Target, a DUF371 domain-containing protein from the TACK group: MIRATDRFKANGHRLISARHDATLEITKDAHVTKRGSCIIAVRSEKGAIDLDSEFKRLAKFPETVITLAIRCNGVEDSVVARGSRGLTFTHPTDIVFRKSGFTCGRTVAVYSDKSASLLKRSLIEEIRKEFPVEIALEAVFRAEAVNADGQDGRRE

Starting design, a 66-residue minibinder: MKIDKEKFFKKYEKDAEYIAGFFASGETTITKLDLIDIIEDNKYHPEVSPELIEEAKKALKELEKQ

Computed backbone of the complex, before any changes:
């Protein structure tokens, strides 16, 4: 089992609705427009390109399980998704989880179990109060199927 | 109704770099979520043909009837 994490901060915003049914987004941008229904946090310290290098490496394997933990003012929720060979980590400001398998420079995880609309509303209410938002990303790769070069991954 | 992914994208070969993102998973059919991505994420992909976006809207409408 190989694990990488990345922890950073972002912020809430009064206009965050978090009602998008297909994606969720964390962004360095400070503004939310009415078309930003996927946005769940703003003023992020990181975009996709800035994420931990080992996290980015592990996320490019389809077998990798990716977890997003979001905490704001004592309320938390989590999202579980998968890696993909198509992830590039090229976007300077945005981090997107998708329920679909589509990849682009903004996408950091696919087959997400939650979109913005499926996050706890109690969490979104704290985010709308403009409190700091704590973000933790985790990638877990189980090397069992690919451990032909060294050791059986079951020895952990 | 199942929409074949390769057939759906075939006439949009000029959008090949964008379209490649839909084949990364190995799935062979277009889902409602794929169509939503095409329709709603296009502002981040200015190279995408307007015809592809309109085709996606038509396909989504057809899938929602089922």
């Amino acid at each position: 089992m190989i694990r990488a994490t990345d922890r950073f901060k972002a912020n809430g915003h009064r206009l965050i609705s978090a009602r998008h049914d297909a994606t969720l987004e964390i962004t360095k941008d400070a503004h939310v427009t009415k078309r930003g229904s996927c946005i769940i946090a703003v003023r992020s310290e990181k975009g996709a390109i800035d994420l931990d290098s080992e996290f980015k490496r592990l996320a490019k394997f389809p077998e990798t399980v990716i977890t997003l933990a979001i905490r704001c003012n004592g309320v938390e929720d989590s999202v579980v998704a998968r890696g993909s060979r198509g992830l590039t980590f090229t976007h300077p400001t945005d981090i997107v989880f998708r329920k679909s398998g589509f990849t682009c420079g903004r996408t950091v995880a696919v087959y997400s179990d939650k979109s913005a609309s499926l996050l706890k509303r109690s969490l979104i209410e704290e985010i709308r109060k403009e409190f700091p938002v704590e973000i933790a990303l985790e990638a877990v790769f189980r090397a069992e199927a690919v451990n032909a070069d060294g050791q059986d991954g079951r020895r952990e | 109704m199942k929409i074949d992914k390769e057939k759906f994208f075939k006439k949009y070969e000029k959008d090949a770099e964008y379209i490649a993102g839909f084949f990364a998973s190995g799935e062979t059919t277009i889902t409602k979520l794929d169509l939503i991505d095409i329709i709603e994420d296009n502002k981040y992909h200015p190279e995408v043909s307007p015809e592809l976006i309109e085709e996606a809207k038509k396909a989504l409408k057809e899938l929602e009837k089922q």

The site consists mostly of target loops, which the binder meets with its second and third helices. Binder Tyr18 and Phe22 lie against target Phe102, and binder Gly21 forms a main-chain hydrogen bond with target Thr103. On helix 3, Asp37 forms a salt bridge with target Arg98, and Asp41 pairs with target Arg98 and Arg106. From the loop between these helices, Ser25 and Glu27 hydrogen-bond to target Tyr111. All structures and effects described here are computed, and none is measured by experiment. Each candidate is made from the working design, the best so far, and compared with it.

The first candidate carries Ala24Leu in helix 2, where the alanine grazes target Ser84, Gly86 and Thr103. Predicted binding is greatly reduced. The binder can no longer be placed reliably on the target, so no new contacts can be assigned, but the space beside these loops may be too shallow for leucine.

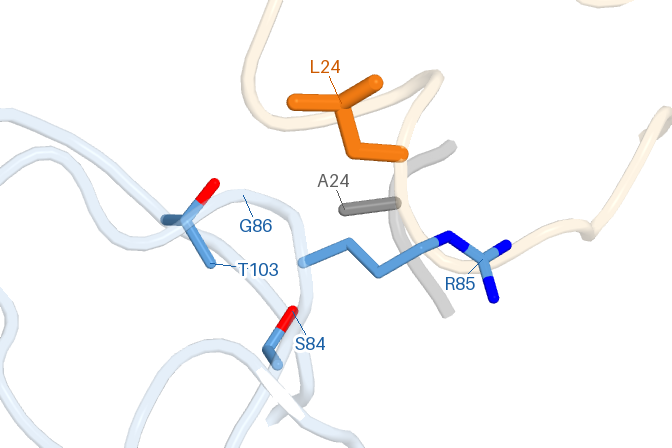
Ala24Leu beside target Ser84, Arg85, Gly86 and Thr103, with the old side chain in gray, the new one in orange and target residues in blue. Each close-up shows one of several predicted models, with close polar atoms joined by dashes; the description keeps to bonds found in a majority of the models.

Tyr18Phe removes the hydroxyl from a helix 2 ring that rests against target Phe102. The substitution is predicted to be advantageous and enters the working design. Phe18 keeps the same partner, and binder Glu40 gains a packing contact with target His20. A wholly nonpolar ring may suit Phe102 because it has no hydroxyl to desolvate.

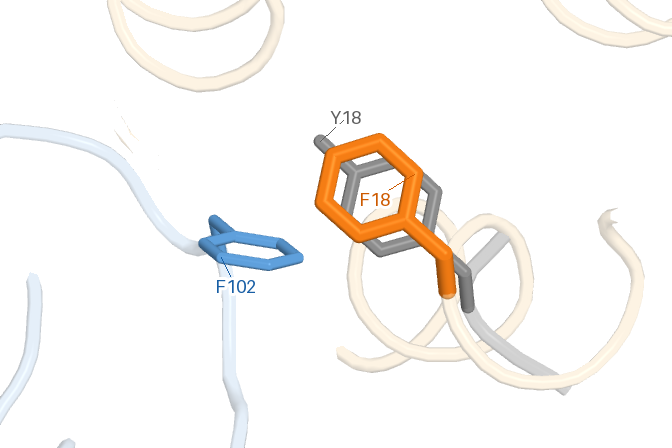
Tyr18Phe next to target Phe102.

Leu33Tyr/Tyr44Phe alters helix 3, where Leu33 contacts target Ala22, Lys99 and Ser100, and Tyr44 lies along target Arg106. Predicted binding is improved, and both substitutions are carried forward. The new residues retain those partners, while binder Ser25 gains a hydrogen bond to target Ser84. Tyr33 may cover its patch more fully than leucine, and Phe44 still offers the arginine a flat face, but their contributions cannot be separated.

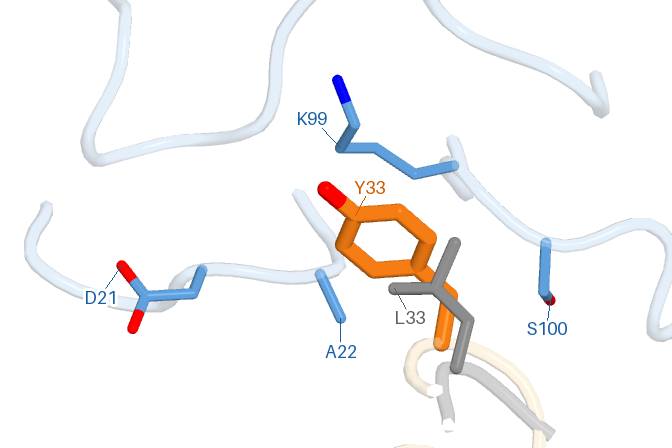
Leu33Tyr among target Asp21, Ala22, Lys99 and Ser100.

In Tyr12Phe/Gly21Tyr, a loop tyrosine with no lasting target contact changes together with the helix 2 glycine that bonds to the backbone of target Thr103. This candidate is far inferior by the score. Tyr21 keeps that bond, adds further hydrogen bonding to Thr103 and lies against target Phe102, Thr103 and Cys104, while Phe12 stays off the interface. The added contacts do not explain the decline, although binder Ala24 loses its contact with Thr103.

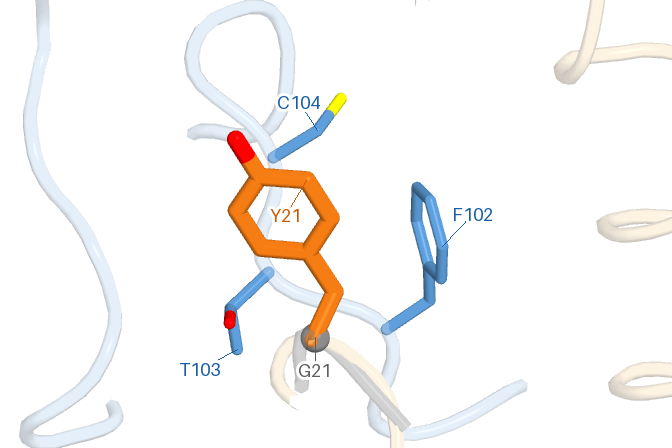
Gly21Tyr, from the paired substitution, with target Phe102, Thr103 and Cys104.

Gly21Tyr alone places a large ring at the same point of main-chain contact with target Thr103. The candidate is predicted to bind much worse. The backbone bond persists, and the tyrosine again meets target Phe102, Thr103 and Cys104. Glycine probably allows a close approach of helix to loop that a bulky side chain strains.

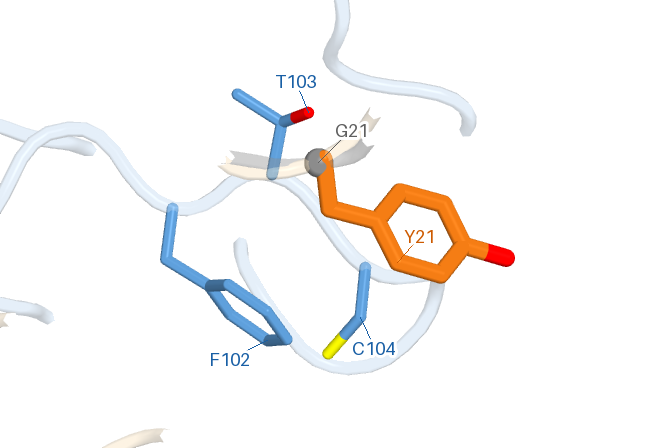
Gly21Tyr alone, facing target Phe102, Thr103 and Cys104.

Phe18Met/Ser25Arg replaces a ring that contacts target Phe102, along with a loop serine that now hydrogen-bonds to target Ser84 and the Gly101 backbone and sits against Gly101 and Tyr111. The pair is predicted to be severely damaging. No dependable binding mode emerges. Arginine may be too long for the serine's niche, or methionine may be a poor substitute for a rigid ring.

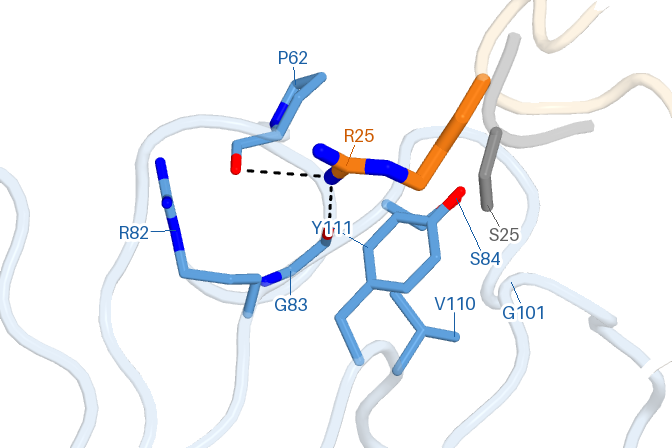
Ser25Arg with nearby target residues, including Arg82, Ser84, Gly101 and Tyr111.

Gly21Tyr/Ser25Gly enlarges the residue facing target Thr103 and removes the serine side chain beside target Ser84, Gly101 and Tyr111. Predicted binding is sharply reduced, and the binder's position becomes uncertain. The result fits the earlier behavior of Tyr21, with no sign that a more flexible loop compensates.

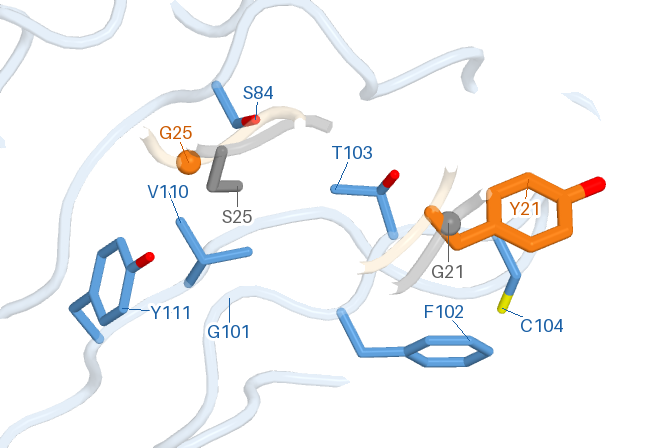
Gly21Tyr/Ser25Gly near target Ser84, Gly101 through Cys104, and Tyr111.

Phe23Glu puts a charge in helix 2 in place of a ring that has no persistent target partner. The candidate is inferior by the score. Glu23 has no partner either, yet binder Ala24 loses target Thr103, and binder Ser25 trades its bonds to target Ser84 and Gly101 for one to Tyr111. Phe23 may therefore support the binder's own packing and hold its neighbors in place.

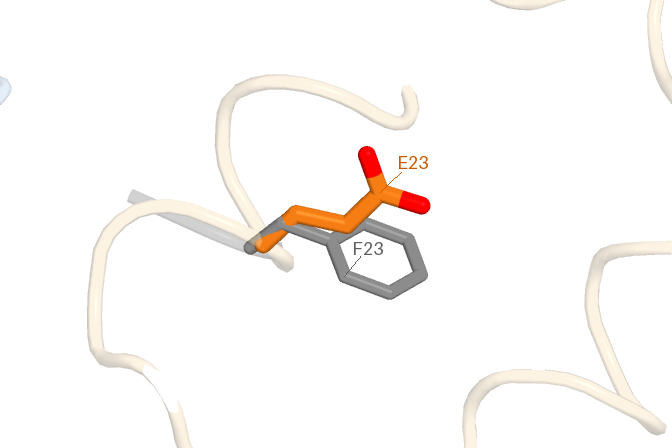
Phe23Glu, with no target residue close enough to be drawn.

Tyr12Phe on its own removes a hydroxyl from a loop residue outside the interface. Predicted binding is essentially unchanged, and the working design keeps Tyr12. Phe12 likewise makes no regular target contact, and the result supports attributing the loss in Tyr12Phe/Gly21Tyr to position 21.

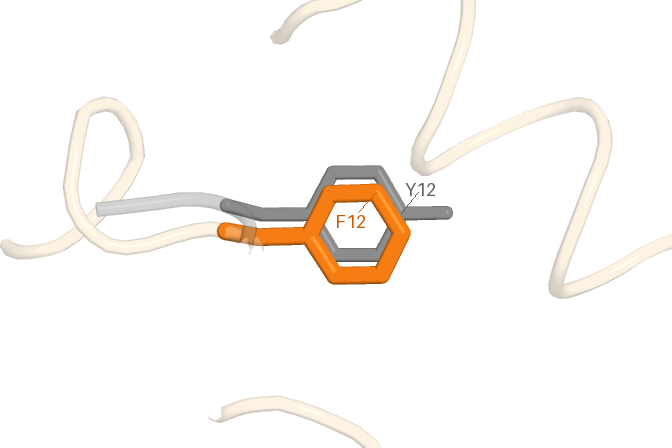
Tyr12Phe, with no target residue within drawing range.

Phe18Trp/Asp34Tyr enlarges both the ring against target Phe102 and a helix 3 aspartate that skims target Ser100 and Gly101. The candidate is predicted to bind far worse. It has no well-defined placement on the target. Extra bulk may crowd this target loop, although neither substitution can be singled out.

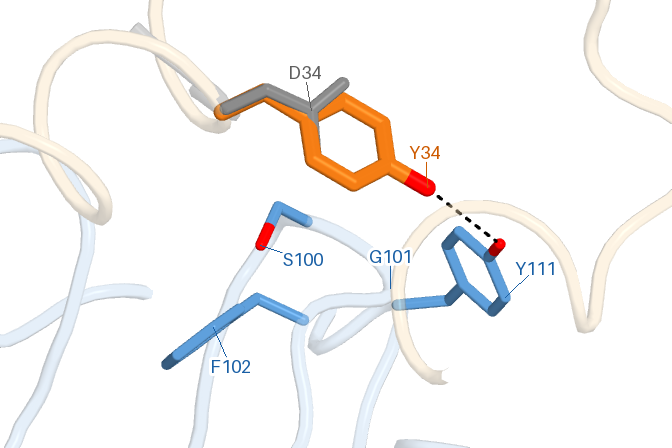
Asp34Tyr beside target Ser100, Gly101, Phe102 and Tyr111.

Glu40Ile exchanges a helix 3 carboxylate, now in only slight contact with target His20, for a branched hydrocarbon. It is predicted to be strongly damaging. Ile40 does settle against His20, so lost contact is not the explanation. The histidine's surroundings may favor a side chain able to hydrogen-bond to the target or to water.

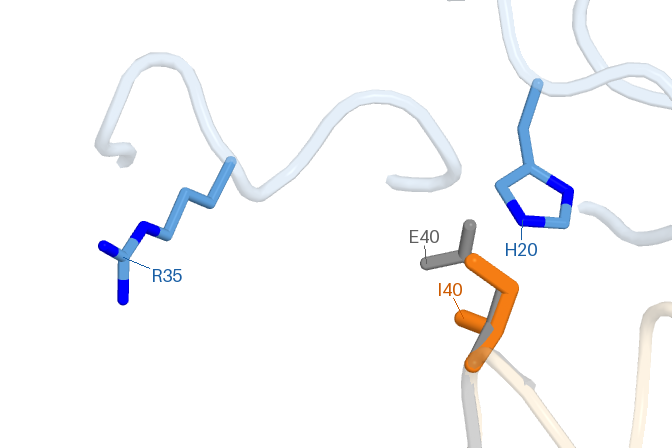
Glu40Ile near target His20 and Arg35.

Phe22Ile/Asp34Tyr changes the other helix 2 ring on target Phe102, together with the aspartate at the edge of target Ser100 and Gly101. Predicted binding is much reduced. Ile22 still meets Phe102, while Tyr34 covers Ser100 through Phe102 and bonds to the Gly101 backbone, and binder Tyr33 reaches target Asp21. However, binder Phe18 loses Phe102, and binder Gly21 and Ala24 lose target Thr103, suggesting that one or both substitutions unseat helix 2.

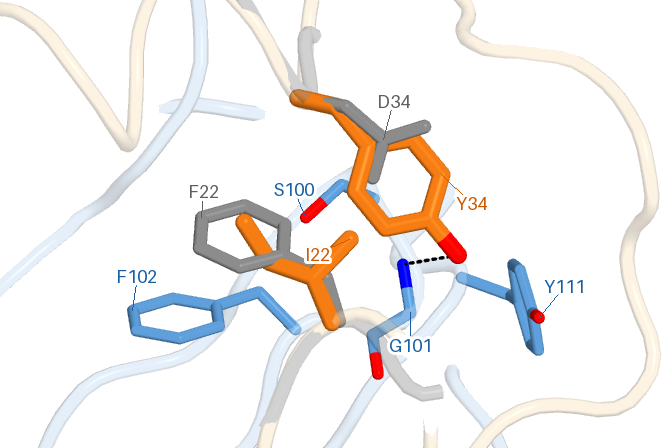
Phe22Ile/Asp34Tyr with target Ser100, Gly101, Phe102 and Tyr111.

Tyr33Phe/Asp34His takes the hydroxyl from the ring lying on target Ala22, Lys99 and Ser100, and replaces the adjacent aspartate near Ser100 and Gly101. By the score, this candidate is far inferior. Its orientation is too uncertain for contacts to be read. Another ring at position 34 is a plausible cause, but the missing hydroxyl may also matter.

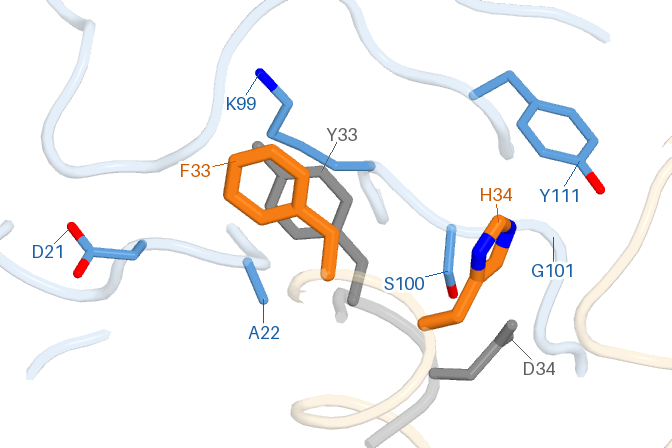
Tyr33Phe/Asp34His among target Asp21, Ala22, Lys99 through Gly101, and Tyr111.

Asp37Asn neutralizes the helix 3 residue that pairs with target Arg98, hydrogen-bonds to Ser100 and rests on Phe102. The substitution is predicted to be highly damaging. Asn37 hydrogen-bonds to Arg98 and Ser100 but lacks the salt bridge and the Phe102 contact. Binder Ala24 and Ser25 change contacts as they do with Phe23Glu, and Tyr33 gains target Asp21. Because the two side chains are nearly identical in size, the charge is probably what counts.

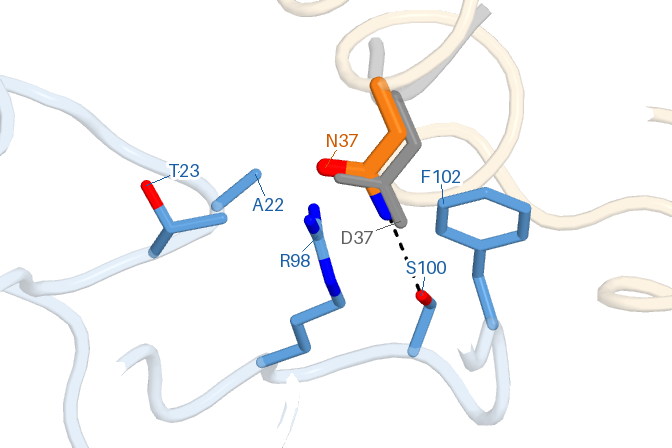
Asp37Asn facing target Ala22, Thr23, Arg98, Ser100 and Phe102.

Ser25Gly/Pro50Lys removes the hydroxyl bonded to target Ser84 and Gly101 and replaces a helix 4 proline outside the interface. Predicted binding is reduced. Gly25 only brushes target Tyr111, Lys50 finds no stable partner, and binder Ala24 loses target Thr103. The missing serine bonds are the likelier cause, though neither substitution is tested alone.

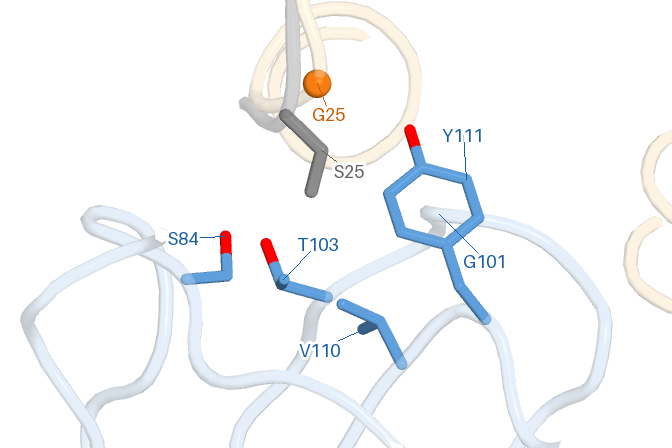
Ser25Gly near target Ser84, Gly101, Thr103, Val110 and Tyr111.

Ala20Lys/Glu40Thr alters a helix 2 alanine without a regular target partner and the glutamate that grazes target His20. The candidate is superior by the score and becomes the working design. Thr40 both lies against His20 and hydrogen-bonds to it, while Lys20 stays off the interface. Threonine is branched like isoleucine but carries a hydroxyl, which may explain their opposite outcomes. An indirect contribution from Lys20 cannot be excluded.

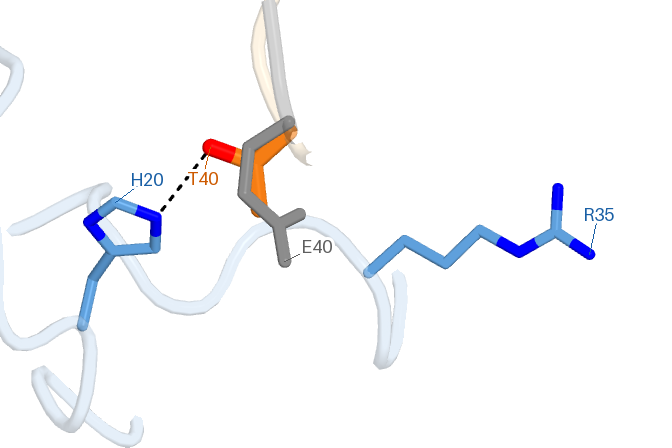
Glu40Thr beside target His20 and Arg35.

Glu54Lys reverses a charge on helix 4, at a position with no sustained target contact. It is predicted to be tolerated, with no clear gain, and is not carried forward. Lys54 is equally unengaged, which probably explains the indifference to charge.

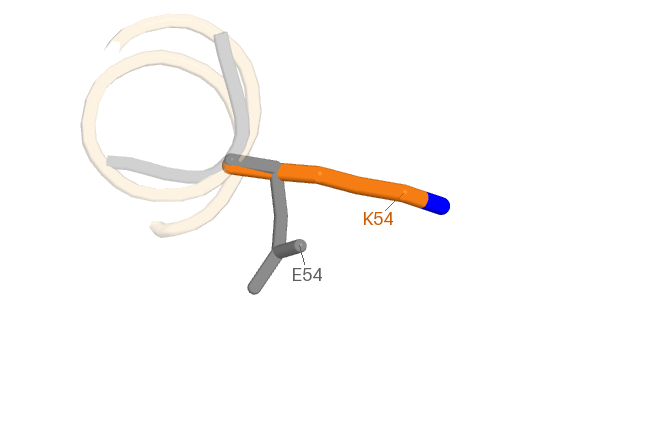
Glu54Lys, with no target residue near enough to appear.

Asp34Gln/His45Arg replaces the aspartate bordering target Ser100 and Gly101 and a loop histidine that rests on target Cys104. The candidate is predicted to bind much worse. Gln34 only skims Ser100, and Arg45 holds no target partner. Binder Ala24 again loses target Thr103, and Ser25 exchanges its bonds to target Ser84 and Gly101 for one to Tyr111. The lost Cys104 contact or the longer, neutral residue at position 34 could be responsible.

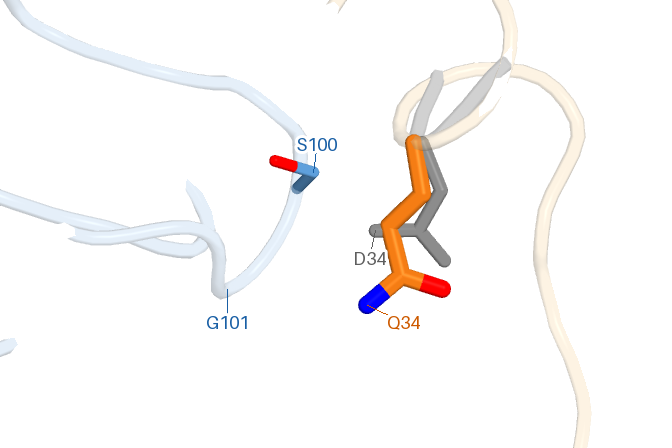
Asp34Gln next to target Ser100 and Gly101.

Phe22Asn/Lys43Tyr puts a small amide in place of a ring on target Phe102 and changes a helix 3 lysine in marginal contact with target Arg35. Predicted binding is greatly reduced. The binder shifts: Asn22 touches Phe102 and makes main-chain bonds with target Thr103, Tyr43 meets target His91 and Arg106, and binder Phe44 reaches Phe102. Binder Phe18, Gly21 and Ala24 lose their contacts, so the new arrangement apparently does not compensate for the original seating of helix 2.

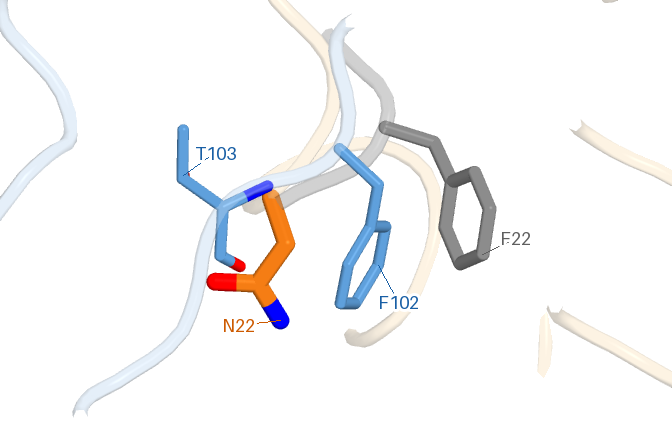
Phe22Asn with target Phe102 and Thr103.

The best design overall carries Tyr18Phe/Ala20Lys/Leu33Tyr/Glu40Thr/Tyr44Phe. It is predicted to bind far better than the starting design, and its interface is modelled with confidence.

Final sequence: MKIDKEKFFKKYEKDAEFIKGFFASGETTITKYDLIDIITDNKFHPEVSPELIEEAKKALKELEKQ

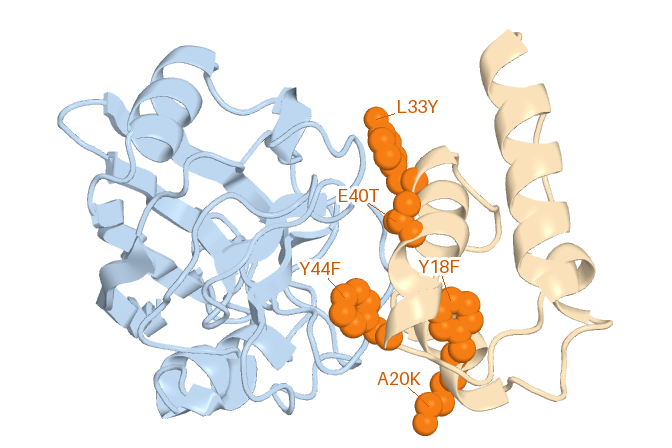
The whole final complex, with the target in pale blue, the binder in pale orange and the side chains that differ from the start as orange spheres.

The predictions favor a binder that fits closely around the target loop from Lys99 to Cys104. On helix 2, this means phenylalanines at positions 18 and 22 against target Phe102, with Gly21 and a small Ala24 beside target Thr103. Phe23 appears to help indirectly. In the following loop, Ser25 supplies a compact hydroxyl for target Ser84 and Gly101, and Glu27, never varied, bonds to target Tyr111.

On helix 3, the predictions favor a negative charge at position 37 for target Arg98, accompanied by the untested Asp41, which pairs with target Arg98 and Arg106. Tyr33 over target Ala22, Lys99 and Ser100, a hydrogen-bonding Thr40 at target His20 and Phe44 along Arg106 are also favored, although each enters as half of a pair. Beyond the helix, His45 covers target Cys104. The predictions argue against bulk at positions 21 and 24, a neutral amide at 37 and a purely nonpolar side chain at 40. On evidence from paired substitutions only, they also discourage enlarging Asp34 or replacing Phe18, Phe22 or Ser25. Added contacts are not expected to help when they dislodge helix 2 from the target loop.